# Building a minibinder against an aromatic patch on a GNAT acetyltransferase

The target is a GNAT-family acetyltransferase from an unclassified member of the Hyphomicrobiales. The site poses a mixed chemical problem. Its helices present a greasy, ring-rich surface (Trp31, Phe40, Trp46, Phe47, Trp50), and a nearby loop adds Met35, Met37 and Ile38. Beside this lie polar residues such as Asn125 and Ser151, and charged ones such as Arg43 and Asp91. A binder has to cover the oily part without leaving the polar rim unanswered.

Target sequence: MTGVPVGPRVGFRDLVPADTDAILDLWVAAWSAAMPMIDFEARREWFRDWLAQLRQEGFALRGAVEGKDGLDTDGPVIGFIALSPPRRHLDHIALKPDRWGSGLGAALLAEAKRLSPQGLVLDVNQANHRAVAFYEKQGFRRLRADRNPNSGLATWWYVWGDAEPPPRVASGE

Starting binder sequence: NSDEKEDVELIFKDEDLLEAIYEFLKKNGVKEFKIESKDGYYYVEVRASDKIIDNLFKMIFDFLKQ

The two are predicted to dock like this:
Amino acid sequence: MTGVPVGPRVGFRDLVPADTDAILDLWVAAWSAAMPMIDFEARREWFRDWLAQLRQEGFALRGAVEGKDGLDTDGPVIGFIALSPPRRHLDHIALKPDRWGSGLGAALLAEAKRLSPQGLVLDVNQANHRAVAFYEKQGFRRLRADRNPNSGLATWWYVWGDAEPPPRVASGE
Amino acid sequence: NSDEKEDVELIFKDEDLLEAIYEFLKKNGVKEFKIESKDGYYYVEVRASDKIIDNLFKMIFDFLKQ
């Protein structure tokens, strides 16, 4: 008798253009679960534009996939991070709604730390108390307040290890 | 005519989201909105241009980012 549960395991891989629909599906599902009265499927092109912007800004998507039979590239994408290792900048974590609280968020963040071992910086909306608590529990420390220039929302910059927020572009270049 | 407007209705519990929506509406000069609190929910109705509604949803989109 085995003493170890048998079940799907999670692997990590880079997400490529062939994964675009899976990425968009996951974002739509996550946002729709958070705010069901908004038809985020009807706004799917916003997520497509966001994906293009992330790639243009040098972020890569690293996906968590549920593997079967030891093949970590065959299973569904159940979460991902958007990360720029040269800037040590984690843009965000996304995961399927039914996986929140399962430890997958922590596993995705551990993958980000593995890919950027000298440090990470991220921002989070001040009002997102769940995310604030999550990052603080994962060893991030609050660096300073800021404001998202697109939404106007107040944010916190958080840092793990050695990393700094990107410079703000201001008049006077 | 660039005055074409949309109607949207939002129902949610998050008080911080309500404040973010209210500040957005004020900053964008939106005159046609209604905010009610009932049975632990906030009900927000907004009538504004397609561009403003699109930007409202983009602000909500950013609010929900983790």
């Amino acid at each position: 008798m085995t003493g170890v549960p048998v079940g799907p395991r999670v692997g990590f891989r880079d997400l490529v253009p062939a994964d675009t629909d899976a990425i968009l599906d996951l974002w739509v599902a996550a946002w729709s679960a958070a705010m069901p009265m908004i038809d985020f499927e009807a706004r799917r092109e916003w997520f497509r534009d966001w994906l293009a912007q992330l790639r243009q800004e040098g972020f890569a998507l690293r996906g968590a996939v549920e593997g079967k039979d030891g093949l970590d590239t065959d299973g569904p994408v159940i979460g991902f991070i958007a990360l720029s290792p040269p800037r040590r900048h984690l843009d965000h974590i996304a995961l399927k709604p039914d996986r929140w609280g399962s430890g997958l968020g922590a596993a995705l963040l551990a993958e980000a730390k593995r890919l950027s071992p000298q440090g990470l910086v991220l921002d989070v909306n001040q009002a997102n108390h769940r995310a604030v608590a999550f990052y603080e529990k994962q060893g991030f420390r609050r660096l300073r307040a800021d404001r998202n220039p697109n939404s106007g929302l107040a944010t916190w910059w958080y840092v793990w290890g050695d990393a700094e927020p990107p410079p703000r572009v201001a008049s006077g270049e | 005519n660039s005055d074409e407007k949309e109607d949207v209705e939002l129902i949610f519990k998050d008080e911080d989201l309500l404040e973010a929506i209210y500040e957005f509406l004020k900053k964008n000069g939106v005159k046609e909105f209604k905010i009610e609190s009932k049975d632990g929910y906030y009900y927000v109705e907004v009538r504004a241009s397609d561009k403003i509604i699109d930007n409202l949803f983009k602000m909500i989109f950013d609010f929900l980012k983790q």

The starting binder is a 66-residue minibinder. Its strand 1 and the start of helix 1 face the target's methionine loop, while helix 2 lies across the tryptophans. Every structure and outcome below comes from a prediction model, and none has been tested at the bench.

Each candidate is compared with the template, the best design so far.

## 1. p.Ala20Glu + p.Asp62Ser

Predicted binding is weaker for this candidate than for the template. In the template, Ala20 on helix 1 only grazes target Leu153. Asp62 on helix 2 touches target Ser151, and its backbone hydrogen-bonds with target Asn125. Neither new side chain is placed reliably in the model. One likely factor is that a charged Glu suits oily Leu153 poorly. The template is unchanged.

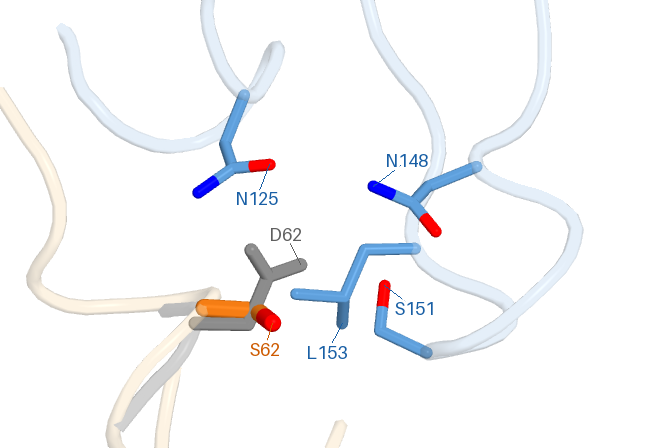
Close-up of p.Asp62Ser, with the old side chain in gray, the new one in orange, and the target's Asn125, Asn148, Ser151 and Leu153 in blue. Throughout, dashed lines are the polar contacts of just the one model drawn; the text goes by what most predictions agree on, which may be fewer bonds.

## 2. p.Leu17Met + p.Phe57Leu

This candidate is expected to be a weaker binder. Both new side chains keep their predecessors' partners: Met17 rests on target Met35, and Leu57 on target Ile38, Arg43 and Trp46. Elsewhere on helix 2, Phe61 loses its backbone hydrogen bond to target Trp31, and Asp62 lets go of target Asn125 and Ser151. Leu57 has no aromatic ring to offer Trp46, which may contribute. The template stays.

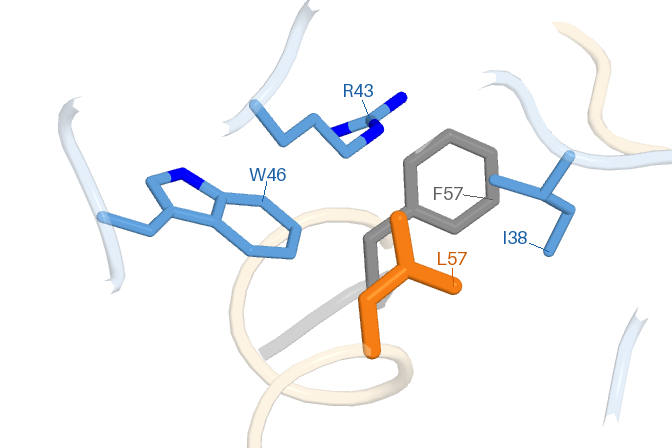
Close-up of p.Phe57Leu beside the target's Ile38, Arg43 and Trp46.

## 3. p.Leu17Ile + p.Phe61Tyr

Computed binding goes down with this pair. Ile17 still meets target Met35. Phe61, on helix 2, sits among target Trp31, Phe47 and Trp50. Tyr61 keeps Trp31, picks up Trp46 and hydrogen-bonds with target His92, but loses Phe47, Trp50 and the backbone hydrogen bond to Trp31. The added hydroxyl is probably a poor match for such a greasy pocket, even with a new polar partner. Neither replacement is kept.

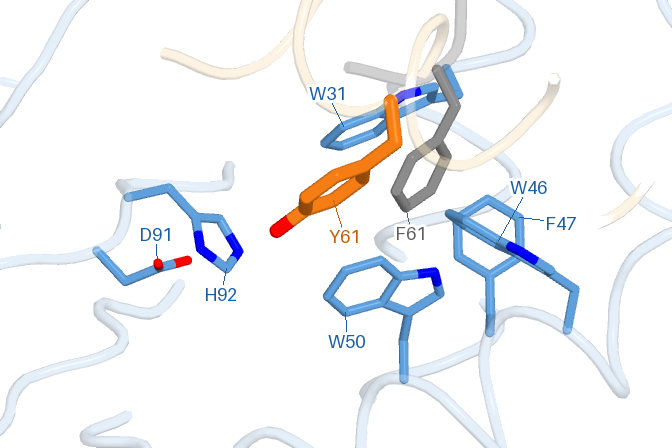
Close-up of p.Phe61Tyr with the target's Trp31, Trp46, Phe47, Trp50, Asp91 and His92.

## 4. p.Glu9Phe + p.Ala20Phe

Predicted affinity decreases sharply. In the template, Glu9 on strand 1 brushes target Met37, and Ala20 lightly meets target Leu153. The model cannot settle on a placement for either Phe, so there are no new contacts to compare. Phe may simply be too bulky for the space beside Leu153, though the two replacements cannot be separated. The template carries on.

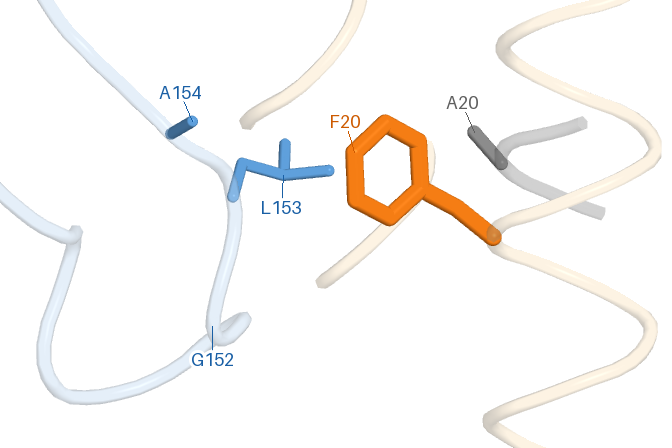
Close-up of p.Ala20Phe near the target's Gly152, Leu153 and Ala154.

## 5. p.Glu9Pro + p.Asp62Asn

The outcome is a plainly weaker predicted binder. Pro9 now skims target Ile38 instead of Met37. Asn62 has only light contact with target Trp31, Asn125, Asn148 and Asn150, and the backbone bond from position 62 to Asn125 is gone. Phe61 also loses its backbone bond to Trp31, and Leu64 its contact with target Phe40. Proline generally fits badly within a strand, which may be part of the cause. The template remains.

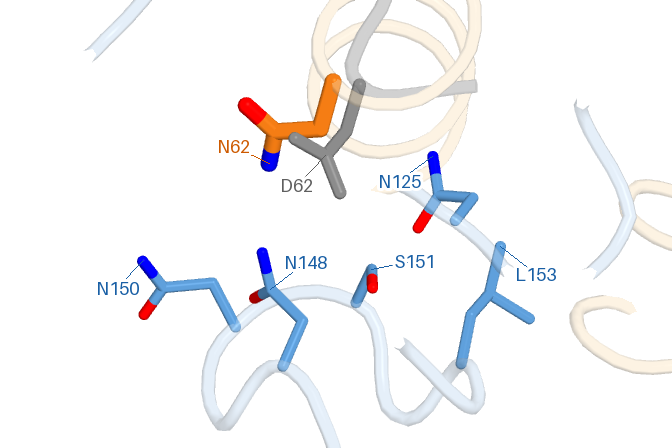
Close-up of p.Asp62Asn with the target's Asn125, Asn148, Asn150, Ser151 and Leu153.

## 6. p.Glu9Asn + p.Leu17Ile + p.Phe61Pro

With these three replacements, predicted binding is far weaker. The template's Phe61 lies against target Trp31, Phe47 and Trp50, but the candidate has no dependable pose in which to look for replacement contacts. Proline tends to break helices and brings no aromatic ring, so Pro61 is a plausible culprit, though not an isolated one. Nothing is carried forward.

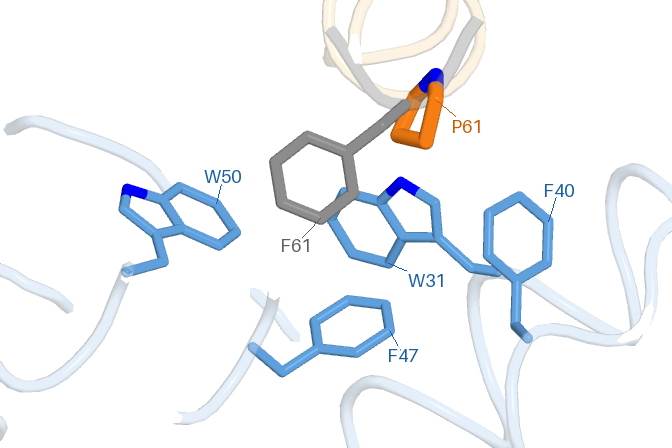
Close-up of p.Phe61Pro, laid onto the earlier design's pose, with the target's Trp31, Phe40, Phe47 and Trp50.

## 7. p.Glu9Asp + p.Asp16Ser + p.Asp62Ala

Here, too, computed binding goes down. Asp9 grazes target Met37 just as Glu9 does. Asp16, on helix 1, rests on target Ala127 and hydrogen-bonds with target His129, whereas Ser16 only skims Ala127. Ala62 keeps faint contact with target Asn125 and Ser151. The shorter, uncharged side chains at 16 and 62 probably have less to offer their polar neighbors. The template is retained.

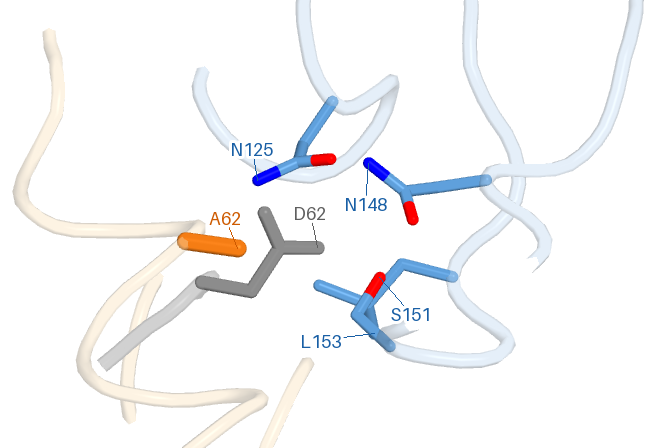
Close-up of p.Asp62Ala with the target's Asn125, Asn148, Ser151 and Leu153.

## 8. p.Phe12Met + p.Phe63Leu

This candidate is a weaker binder by prediction. On strand 1, Phe12 sits firmly against target Met35, while Met12 has only a light touch there. On helix 2, Phe63 covers target Ala127 and Leu153. Leu63 gives up both for target Asn125, and the backbone hydrogen bond to Asn125 disappears. Losing two aromatic rings likely thins the oily contact. Both Phe residues stay in the template.

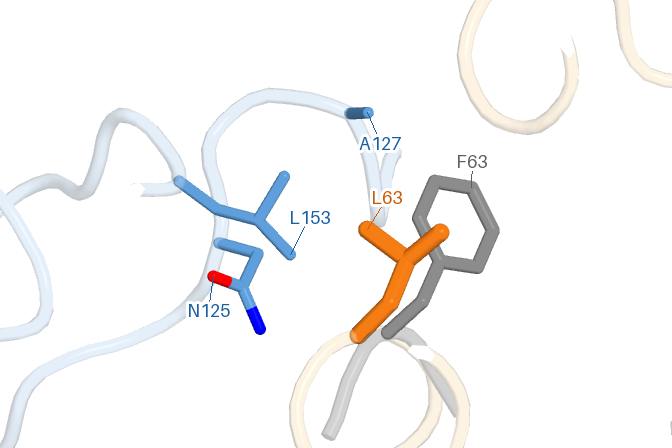
Close-up of p.Phe63Leu with the target's Asn125, Ala127 and Leu153.

## 9. p.Glu9Ala + p.Asp16Glu + p.Leu64Pro

Predicted affinity decreases by a large margin. Leu64, on helix 2, nestles among target Trp31, Ala34, Met35 and Phe40. The model gives no trustworthy position for any of the three new residues. As at position 61, a helix-breaking proline is a reasonable suspect, but the companions were not tested apart from it. The template holds.

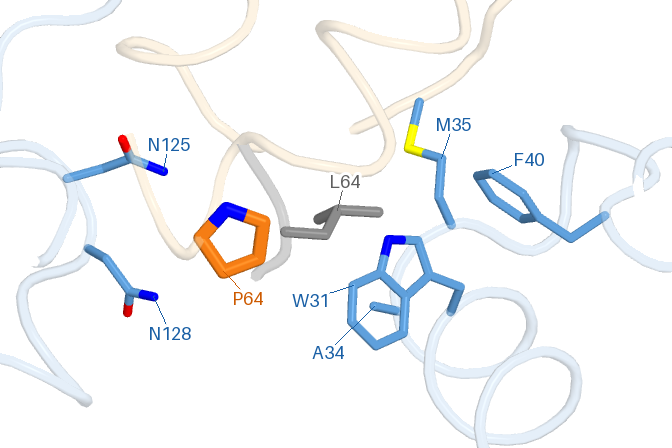
Close-up of p.Leu64Pro, laid onto the earlier design's pose, with the target's Trp31, Ala34, Met35, Phe40, Asn125 and Asn128.

## 10. p.Asp62Glu + p.Lys65Glu

The pair is expected to be a weaker binder. The whole binder shifts on the target, and Leu10, Phe12 and Leu17 lose their contacts with the methionine loop. Glu62 hydrogen-bonds with target Asn148. Lys65 forms a salt bridge with target Asp91, whereas Glu65 turns to target His92, Ala94 and the backbone of Leu95. Reversing the charge near Asp91 probably replaces attraction with repulsion. The template keeps Asp62 and Lys65.

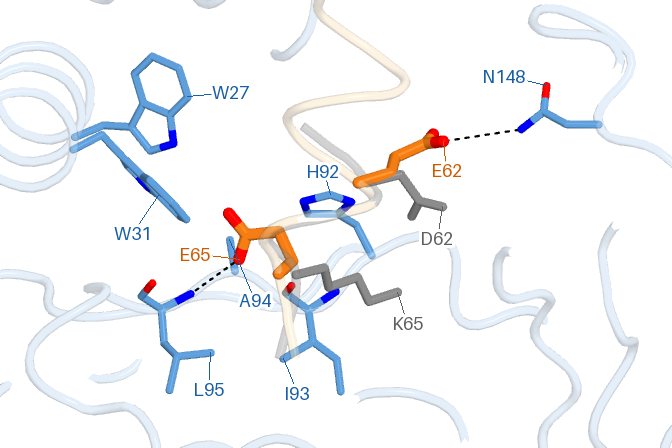
Close-up of p.Lys65Glu + p.Asp62Glu, with the old binder laid onto the new pose and the target's Trp27, Trp31, His92, Ile93, Ala94, Leu95 and Asn148.

## 11. p.Glu9Gln + p.Leu17Ile + p.Phe63Val

Predicted binding is much weaker. The template's Leu17 meets target Met35, and its Phe63 covers target Ala127 and Leu153. No reliable arrangement emerges for the candidate, so its contacts cannot be read. Val63 is much smaller than Phe and lacks the ring, which may leave that area poorly covered. The template is still the starting design.

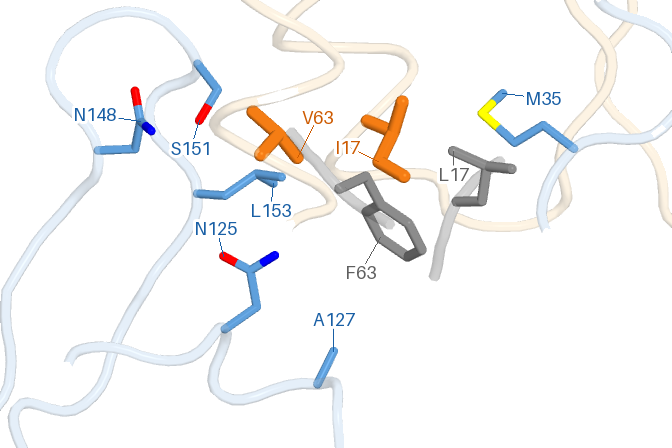
Close-up of p.Phe63Val + p.Leu17Ile with the target's Met35, Asn125, Ala127, Asn148, Ser151 and Leu153.

## 12. p.Ala20Leu + p.Asn28His

Predicted binding is stronger, and both replacements enter the template. Where Ala20 only grazed target Leu153, Leu20 rests firmly on it, and Phe61 gains target Phe40. There are costs: Leu17 loses target Met35, and Lys65 loses target His92. Position 28 has no steady target contact before or after. Matching one oily side chain with another at Leu153 is the likeliest benefit, though His28 was not tested separately.

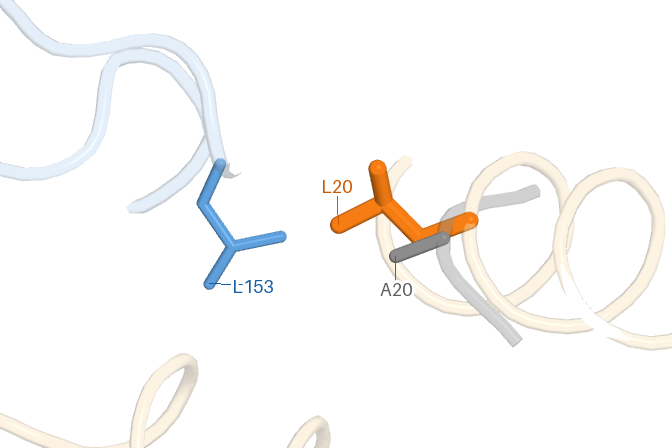
Close-up of p.Ala20Leu with the target's Leu153.

## 13. p.Asp54Val + p.Phe61Val + p.Leu64Phe

Computed binding goes down steeply against the new template. There, Asp54 lightly meets target Trp46, Phe61 touches target Trp31, Phe40, Trp46 and Phe47, and Leu64 fits against target Trp31, Ala34 and Phe40. The candidate's pose is too uncertain to show what replaces them. Val61 is small and has no ring, so it probably fills the aromatic pocket poorly. All three replacements are dropped.

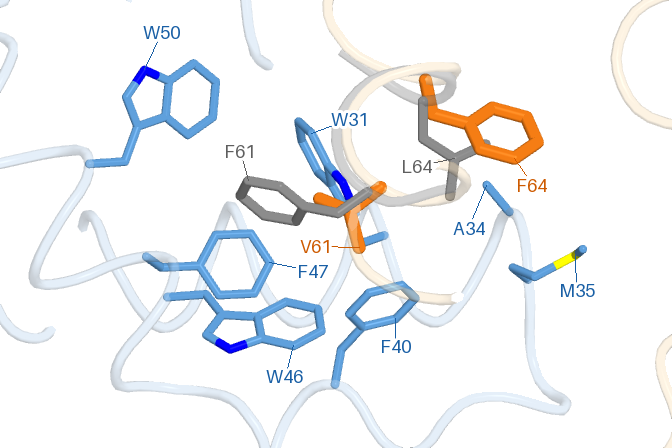
Close-up of p.Phe61Val + p.Leu64Phe, laid onto the earlier design's pose, with the target's Trp31, Ala34, Met35, Phe40, Trp46, Phe47 and Trp50.

## 14. p.Tyr41Trp + p.Lys58Asn

This candidate is expected to be a far weaker binder. Tyr41, on strand 3, has no steady target contact, while Lys58 on helix 2 lies against target Trp46. Neither new residue is positioned with confidence. Asn is shorter than Lys and uncharged, so it may cover Trp46 less well. The template does not change.

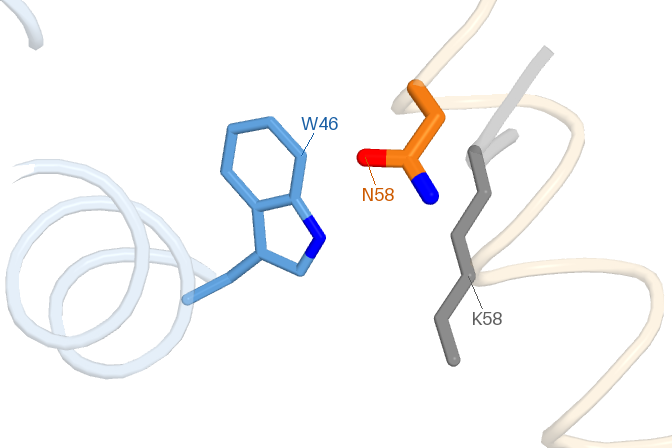
Close-up of p.Lys58Asn with the target's Trp46.

## 15. p.Lys27Val + p.Gln66His

A large drop in predicted affinity follows. The binder moves: Val27 reaches target Gly152, and His66, at the chain's end, meets target Ala131 instead of the six residues Gln66 lightly touched. Asp14 gains a salt bridge with target Arg130, but Phe57 leaves target Trp46 and Ile60 leaves target Met35. The new polar links probably do not repay the lost oily contact. The template keeps Lys27 and Gln66.

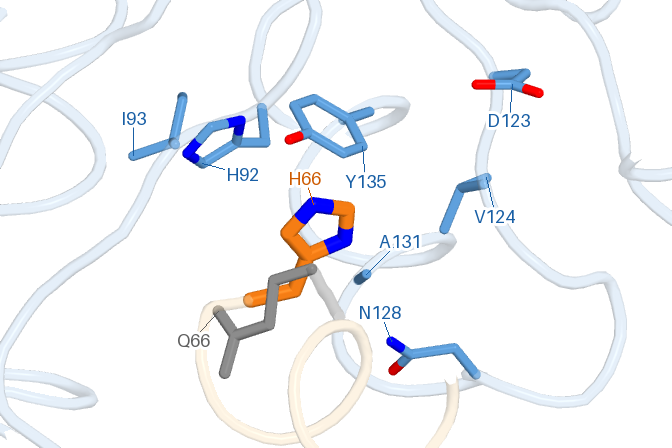
Close-up of p.Gln66His with the target's His92, Ile93, Asp123, Val124, Asn128, Ala131 and Tyr135.

## 16. p.Asp54Glu + p.Ile60Tyr

Predicted binding is far weaker once more. Ile60, on helix 2, sits on target Met35 and Ile38, and Asp54 lightly touches target Trp46. The model offers no firm pose for the replacements. Tyr is larger than Ile and carries a polar hydroxyl, so it may not fit this oily spot. Neither is adopted.

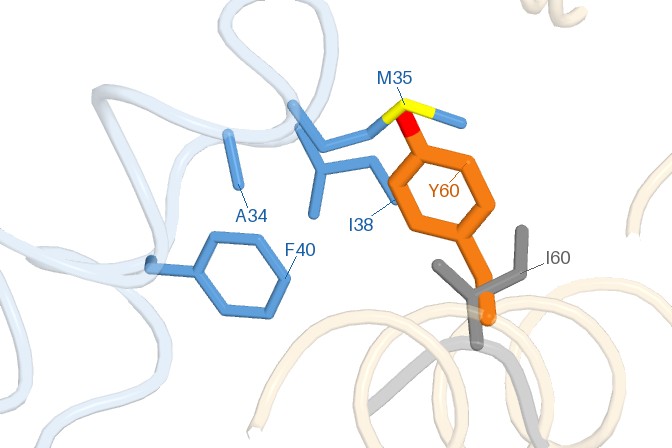
Close-up of p.Ile60Tyr, laid onto the earlier design's pose, with the target's Ala34, Met35, Ile38 and Phe40.

## 17. p.Glu6Val + p.Ser37Glu + p.Gln66His

Predicted affinity increases by a large margin, and all three replacements join the template. His66 now rests on target Asn125, hydrogen-bonds with target Asn148 and makes a backbone hydrogen bond to target Asn128. Asp54 gains a salt bridge with target Arg43 and firmer contact with Trp46. Positions 6 and 37 have no steady target contact. His66 probably suits this polar, Asn-rich corner, but it also appeared in the failed pairing with Val27, so its benefit seems to depend on its companions.

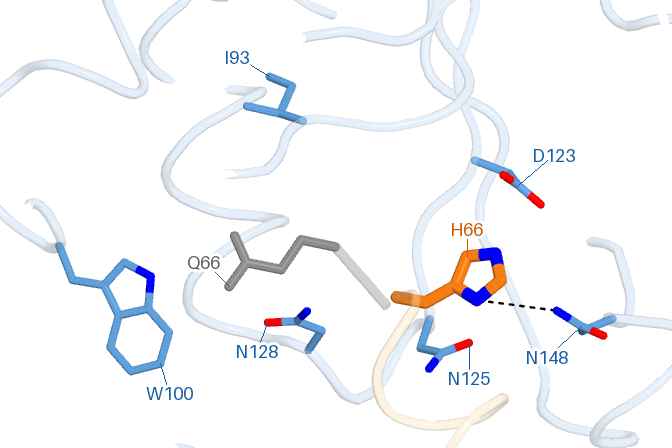
Close-up of p.Gln66His with the target's Ile93, Trp100, Asp123, Asn125, Asn128 and Asn148.

## 18. p.Val8Gln + p.Lys58Asn

Measured against the newest template, computed binding goes down greatly. Val8, on strand 1, has no steady target contact, and Lys58 again lies against target Trp46. The candidate's placement is unreliable. The shorter Asn58 may again cover Trp46 less well, although Gln8 could also be responsible. The template stands.

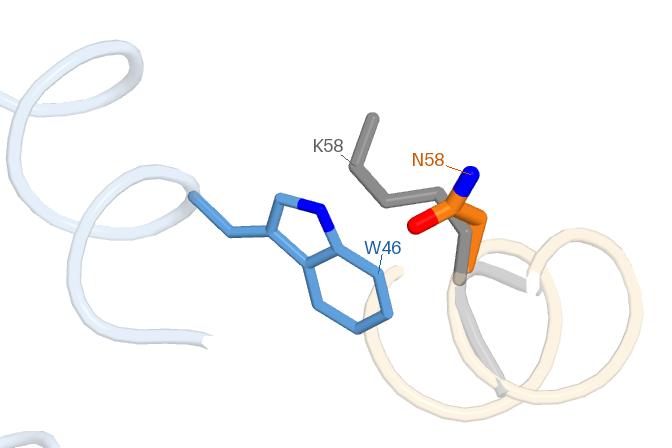
Close-up of p.Lys58Asn, laid onto the earlier design's pose, with the target's Trp46.

## 19. p.Val8Gln + p.Glu15Lys + p.Lys58Asn

This candidate, too, is expected to be a far weaker binder. It repeats the previous pair and adds Lys15 on helix 1, where Glu15 has no steady target contact. Again the model finds no dependable pose. Reversing the charge at 15 brings no visible rescue, and the contacts do not show which replacement does the harm.

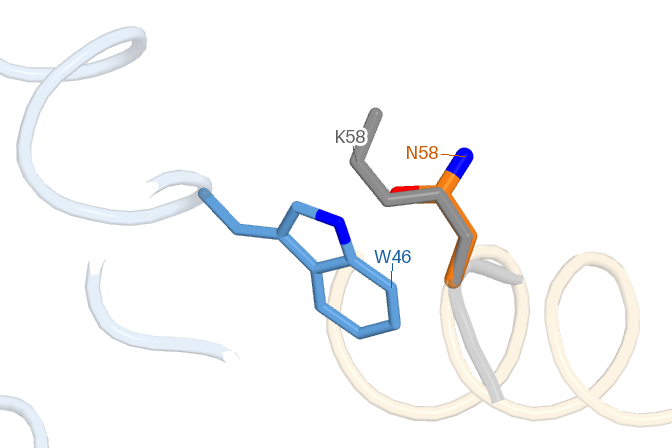
Close-up of p.Lys58Asn, laid onto the earlier design's pose, with the target's Trp46.

## The best design

The best design is the template from candidate 17. It carries p.Glu6Val + p.Ala20Leu + p.Asn28His + p.Ser37Glu + p.Gln66His and is predicted to bind far more strongly than the starting design.

Final binder sequence: NSDEKVDVELIFKDEDLLELIYEFLKKHGVKEFKIEEKDGYYYVEVRASDKIIDNLFKMIFDFLKH

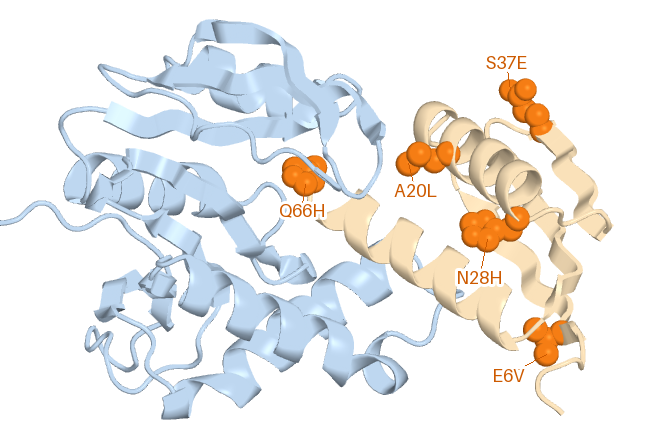
The whole final complex, with the target in pale blue, the binder in pale orange, and the side chains that differ from the start shown as orange spheres.

## What this target wants from a binder

The predictions favor a greasy helix 2 laid across the target's aromatic patch. Phe61 is its center, among Trp31, Phe40, Trp46, Phe47 and Trp50, and Tyr, Pro and Val all did worse there. Phe57, Ile60, Phe63 and Leu64 extend the oily surface, and every replacement tried at them lost, though always in company. The predictions therefore favor keeping these side chains nonpolar and close to their present size, and keeping proline out of this helix.

Strand 1 supports this with Leu10, Ile11 and Phe12 against Met35, Met37 and Ile38. At position 20, facing Leu153, Leu is favored, while candidates with Glu or Phe fell short.

Charge matters around the edges. The predictions favor Asp54 near Arg43 and Lys58 over Trp46, and they favor a positive residue over a negative one at 65, near Asp91. Asp16 and Asp62 also look worth keeping, although the contacts explain Asp62 only partly. At the chain's end, His66 can serve the Asn125, Asn128 and Asn148 corner, provided the rest of the binder holds its pose.

Some doubts remain. Every candidate combined at least two replacements, so no single one is proven responsible, and the roles of Val6, His28 and Glu37 are unexplained by contacts.